Replacing Interface Residues in an Antibody Against a Sugar Transporter Subunit

The target was PTS sugar transporter subunit IIB from Erysipelotrichaceae.

Target sequence: MNVLLVCSGGVSASIFMKKLKQMAEEKKIKFQLKACSLSSVTNTDILLLSPQVAYAKRQLQVYVEDEAHLIQINNFDYASLNTNNVLNEIMNIYTKDMGCK

Starting antibody Fv, with each chain numbered sequentially: VH: QVQLVQSGAEVKKPGASVKVSCKASGYTSTISYMNWVRQATGQGLEWMGGMHPKHGLAGYAQKFQGRVTMTTNTAISTAYMELSSLRSEDTAVYYCVRVDLLVSPDSLIEKSHPWGQGTLVTVSS VL: QSVLTQPPSASGTPGQRVTISCSGSSSNIGGNDVSWYQQLPGTAPKLLIYSNNKRLSGVPDRFSGSKSGTSASLAIGGLQSEDEADYYCAAGYDVDTDNGVFGGGTRLTVL

Every structure and binding outcome here was predicted from a modeled interface, not measured.

The first mutant changed light glycine 31 to aspartate and light asparagine 99 to proline. It was predicted to bind more avidly than the starting design. In CDR-L1, Gly31 had only grazed the target, whereas Asp31 hydrogen-bonded to target Ser37 and Ser39, whose hydroxyls suit a carboxylate. In CDR-L3, Pro99 brought a previously idle position against target Gly10 and Val11, with a main-chain hydrogen bond to Gly10. Either replacement could have driven the gain, and both were carried forward in the current lead.

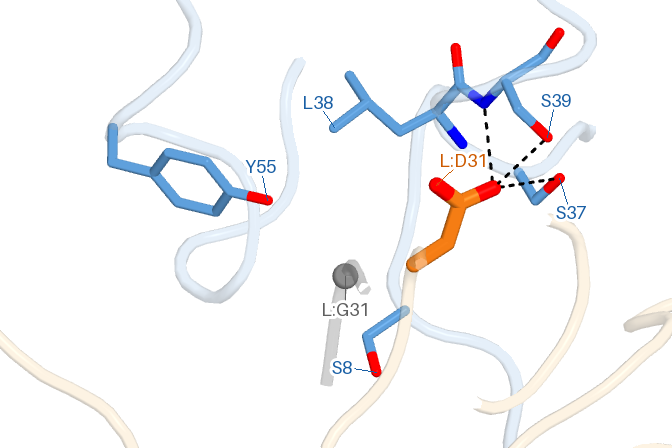
Light glycine 31 to aspartate near target Ser37, Leu38 and Ser39, with the old residue gray, the new one orange and the target blue. The close-ups each come from a single predicted structure, whose polar contacts are dashed; some don't hold up in repeat predictions, and the text doesn't count them.

The second mutant changed light aspartate 33 to proline, light aspartate 96 to glutamate and light glycine 100 to isoleucine. Benchmarked against the current lead, it ranked higher for predicted binding. Light Asp96 had merely brushed target Ala35. Glutamate, one methylene longer, hydrogen-bonded to the Ala35 backbone, lay against target Met17 and formed a salt bridge with target Lys21. This reach probably explained the gain, since light Pro33 and Ile100 made only glancing contact. All three replacements joined the lead.

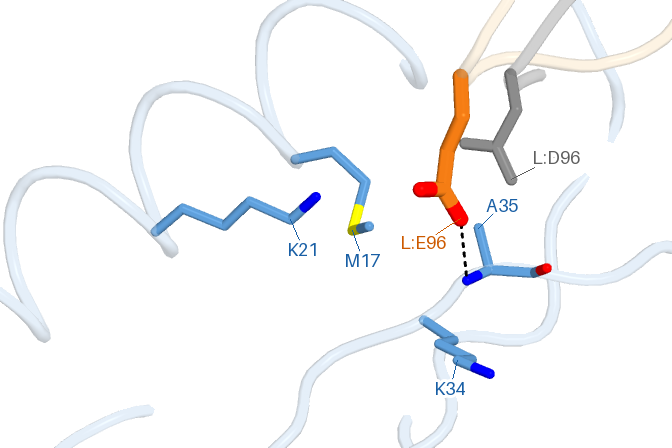
Light aspartate 96 to glutamate near target Met17, Lys21 and Ala35.

Next, heavy leucine 101 to proline was paired with light aspartate 31 to tyrosine. Engineered into the current lead, the pair greatly loosened predicted binding. Light Tyr31 rested against target Leu38 and Ser39 without the aspartate's hydrogen bonds, and heavy Pro101 kept target Ala79 but lost Ser12. Either loss could have mattered, and neither replacement was kept.

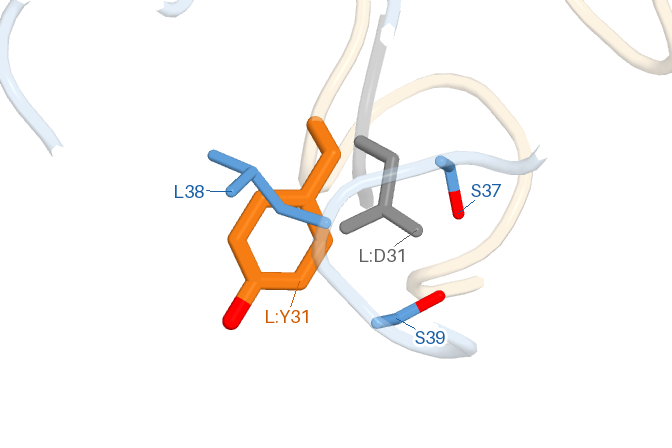
Light aspartate 31 to tyrosine near target Ser37, Leu38 and Ser39.

In the mutant with heavy valine 103 to lysine, light tyrosine 93 to glycine and light isoleucine 100 to tyrosine, the modeled hold on the target was weaker than the current lead's. Heavy Val103 had lain against target Asn75 and Phe76, but lysine found no stable partner, and heavy Pro105 lost its backbone hydrogen bond to Asn75. The light positions had scarcely engaged the target, so CDR-H3 was the likelier source of the decline.

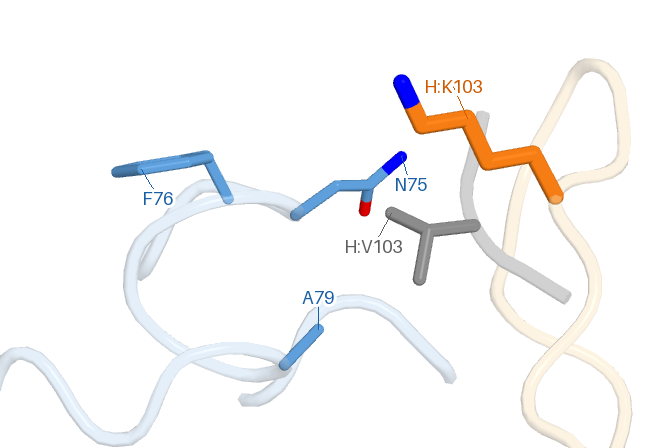
Heavy valine 103 to lysine near target Asn75, Phe76 and Ala79.

The fifth mutant changed light aspartate 31 to arginine and light glutamate 96 to aspartate. What this did to the current lead's predicted binding was weaken it severely. Light Arg31 only skimmed the target loop where aspartate had bonded to the serines. Light Asp96 lost target Met17, Lys21 and Ala35, suggesting that negative charge was insufficient there without length.

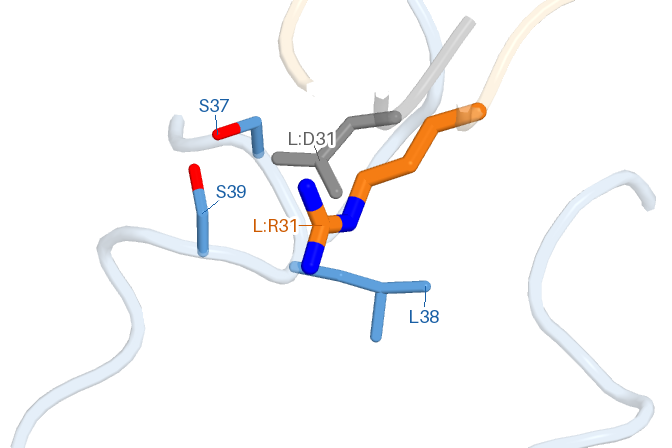
Light aspartate 31 to arginine near target Ser37, Leu38 and Ser39.

A mutant with heavy aspartate 106 to serine and light proline 99 to aspartate was expected to bind less avidly than the current lead. Light Asp99 traded the proline's contacts with target Gly10 and Ser14 for a salt bridge to Lys18, while heavy position 106 remained peripheral. The antibody shifted, and heavy His55 let go of target Ser80 and Leu81. The new charge pair apparently did not repay these losses.

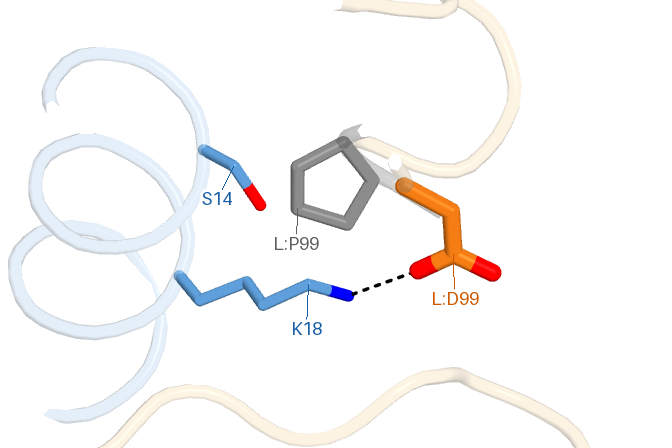
Light proline 99 to aspartate near target Ser14 and Lys18, with the lead laid onto the mutant's pose.

The seventh mutant combined heavy proline 105 to isoleucine, heavy glutamate 110 to aspartate and light proline 99 to serine. Set against the current lead, it ranked far lower for predicted binding. It could not be placed reliably on the target, so its contacts were unknown. In the lead, heavy Glu110 hydrogen-bonded to the backbone of target Val11 and Ser12 and to the Ser12 hydroxyl. The exposed amides at the start of a helix suit a carboxylate, and aspartate may have fallen short of them, although removing the prolines could also have relaxed both CDR3 loops.

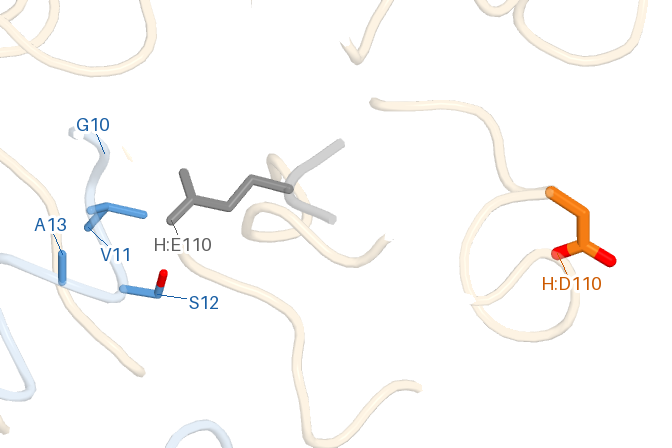
Heavy glutamate 110 to aspartate, laid onto the lead's pose near target Gly10, Val11 and Ser12.

Built into the current lead, heavy leucine 57 to asparagine and light glycine 92 to aspartate sharply loosened computed binding. No dependable model of the complex emerged. Heavy Leu57 had covered target Ile15 and Lys19, whose hydrocarbon surfaces would suit an amide poorly. Light Gly92 had sat near target Gly9 and Gly10, where a charged side chain may have lacked room.

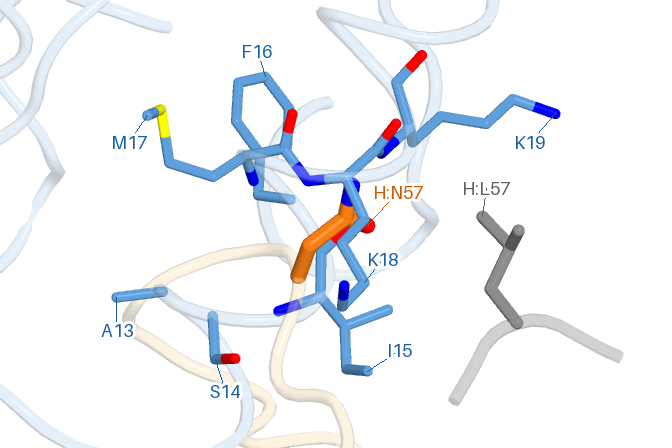
Heavy leucine 57 to asparagine, laid onto the lead's pose near target Ile15, Lys18 and Lys19.

With heavy tyrosine 33 to isoleucine and light valine 95 to isoleucine, the antibody's predicted hold was much weaker than the current lead's. Yet heavy Ile33 still met target Val11, Ser12 and Ile15, and light Ile95 kept the valine's partners and added target Ala35. Other contacts were both gained and lost, so the interface offered no clear explanation for so large a decline.

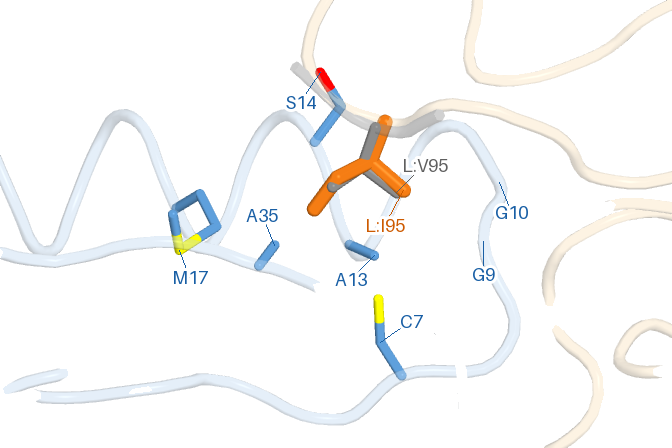
Light valine 95 to isoleucine near target Cys7, Ala13, Ser14 and Ala35.

The tenth mutant changed heavy aspartate 106 to serine, light tyrosine 93 to glutamate and light proline 99 to aspartate. The computed effect was to weaken binding relative to the current lead. Heavy Ser106 and light Glu93 stayed at the margins. This time light Asp99 preserved the main-chain bond to target Gly10 and hydrogen-bonded to Ser14. Because aspartate accompanied a decline with or without the Gly10 bond, the rigidity of proline may have been what mattered, although heavy Ser106 was present both times.

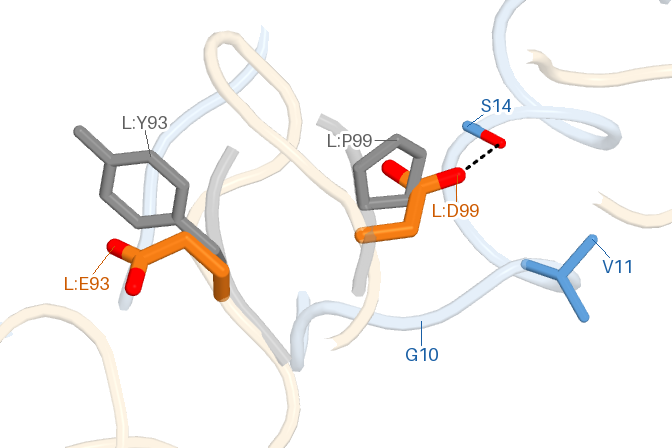
Light proline 99 to aspartate and light tyrosine 93 to glutamate near target Gly10, Val11 and Ser14.

A mutant carrying heavy tyrosine 33 to proline and light aspartate 31 to glutamate was predicted to bind far less avidly than the current lead. Its position on the target was uncertain. Proline removed the aromatic ring that had contacted target Val11, Ser12 and Ile15, and may have distorted CDR-H1. Light Glu31 kept the charge but may have overreached the target serines.

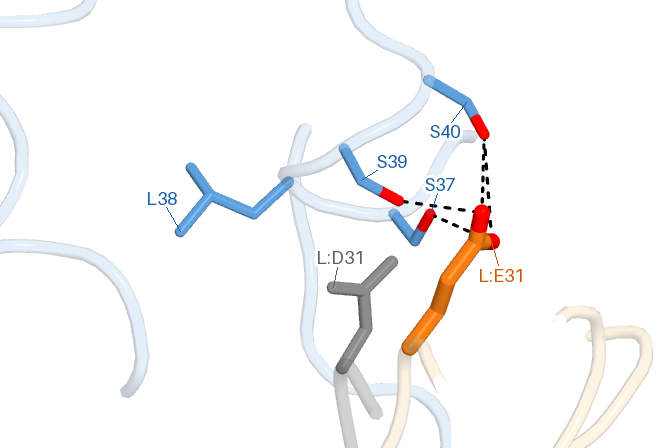
Light aspartate 31 to glutamate near target Ser37, Leu38 and Ser39.

The twelfth mutant combined heavy serine 107 to proline, heavy glutamate 110 to leucine and light valine 95 to serine. Compared with the current lead, it ranked much lower for modeled binding. Without a trustworthy structure, only the old contacts offered clues. A leucine side chain could not reproduce the hydrogen bonds of heavy Glu110, and serine would offer less nonpolar surface where light Val95 had nestled among target Cys7, Gly9, Ala13 and Ser14.

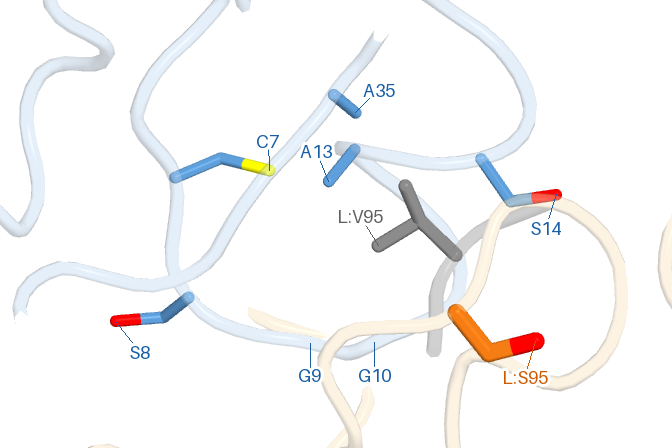
Light valine 95 to serine, laid onto the lead's pose near target Cys7, Gly9, Ala13 and Ser14.

Introduced into the current lead, heavy histidine 55 to asparagine and heavy valine 103 to glutamine were predicted to loosen binding greatly. Again the complex could not be modeled with confidence. Heavy His55 had hydrogen-bonded to the backbone of target Ser80 and leaned on Leu81, while heavy Val103 had met target Phe76. Both new amides plausibly made poorer partners for these hydrophobic side chains.

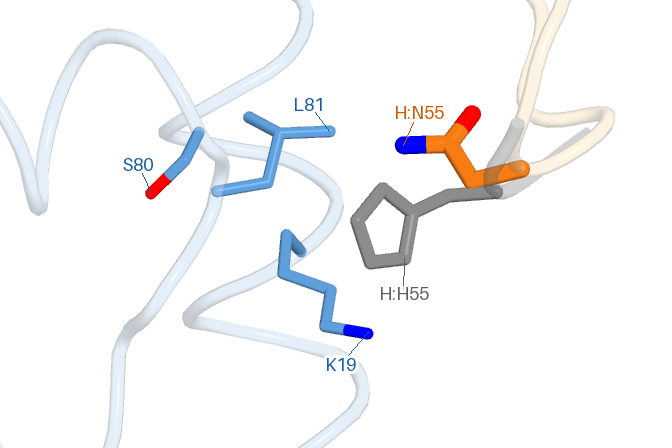
Heavy histidine 55 to asparagine, laid onto the lead's pose near target Lys19, Ser80 and Leu81.

In the mutant with heavy leucine 57 to phenylalanine and light asparagine 32 to isoleucine, the computed hold was far weaker than the current lead's. The bulkier heavy Phe57 contacted target Lys19 and Gln22 but left Ile15. Light Ile32 stayed against target Ser8 but lacked the asparagine's hydrogen bond to the Gly9 backbone. Added hydrophobic bulk seemed a poor substitute for fit.

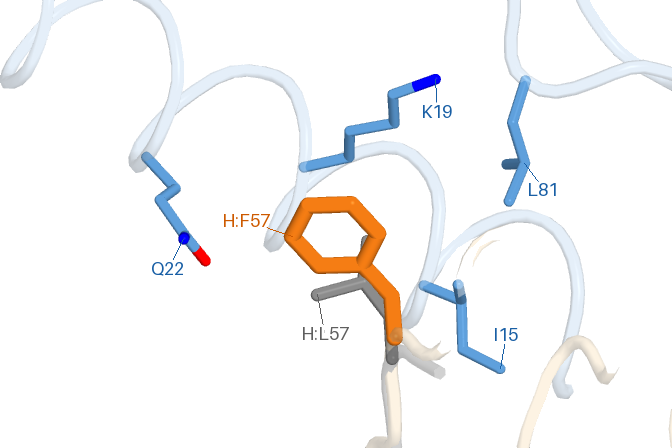
Heavy leucine 57 to phenylalanine near target Ile15, Lys19 and Gln22.

The fifteenth mutant changed heavy alanine 58 to aspartate and light asparagine 32 to glutamine. What the pair did to the current lead's predicted binding was weaken it greatly. Heavy position 58, previously marginal, gained a salt bridge and a backbone hydrogen bond to target Lys18. Light Gln32, however, lost the bond to target Gly9 just as isoleucine had, suggesting that both the length and the amide of asparagine mattered. A cost from heavy Asp58 could not be excluded.

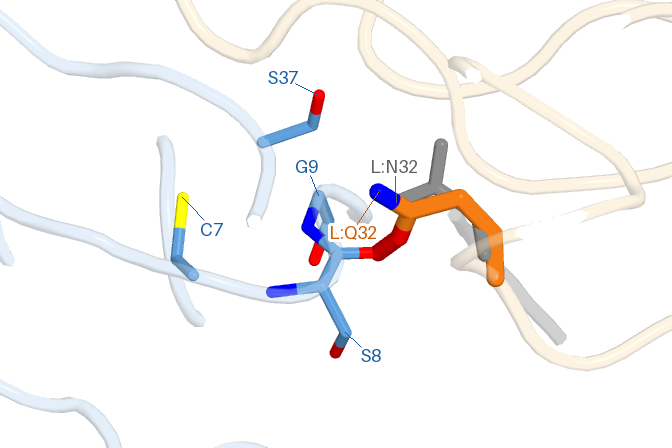
Light asparagine 32 to glutamine near target Ser8, Gly9 and Ser37.

The best design overall was therefore the second mutant, which carried light Asp31, Pro33, Glu96, Pro99 and Ile100 with an unchanged heavy chain. It ranked far above the starting design for predicted binding, and its interface was modeled with moderate confidence.

Final sequence: VH: QVQLVQSGAEVKKPGASVKVSCKASGYTSTISYMNWVRQATGQGLEWMGGMHPKHGLAGYAQKFQGRVTMTTNTAISTAYMELSSLRSEDTAVYYCVRVDLLVSPDSLIEKSHPWGQGTLVTVSS VL: QSVLTQPPSASGTPGQRVTISCSGSSSNIGDNPVSWYQQLPGTAPKLLIYSNNKRLSGVPDRFSGSKSGTSASLAIGGLQSEDEADYYCAAGYDVETDPIVFGGGTRLTVL

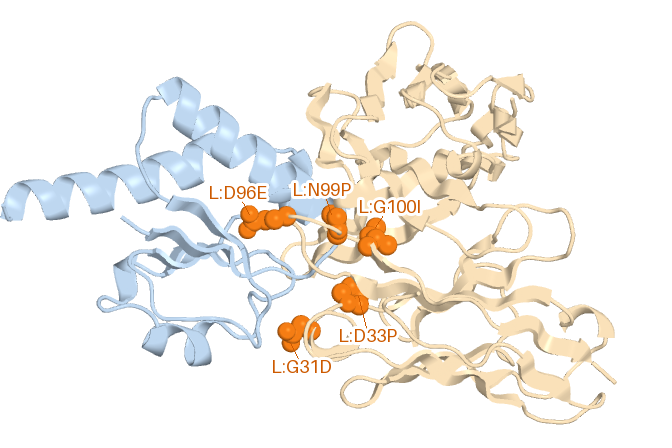
The final complex, with the target pale blue, the antibody pale orange and the side chains that differ from the start as orange spheres.

Because replacements were always made in groups, the preferences of single positions remained inferences. The predictions favored polar side chains of matched length: light Asp31 for target Ser37 and Ser39, light Asn32 for the target Gly9 backbone, light Glu96 for target Lys21 and Ala35, and heavy Glu110 for the start of the target helix at Val11 and Ser12. They also favored closely fitted rings and aliphatic groups: heavy Tyr33, heavy Leu57, light Val95 and light Pro99 along that helix and the loop before it, heavy Val103 at target Phe76, and heavy His55 at target Ser80 and Leu81. They disfavored mutants that resized these side chains, even conservatively, put polar groups at the nonpolar contacts, or gained a salt bridge to target Lys18 while giving up hydrogen bonds to the target backbone.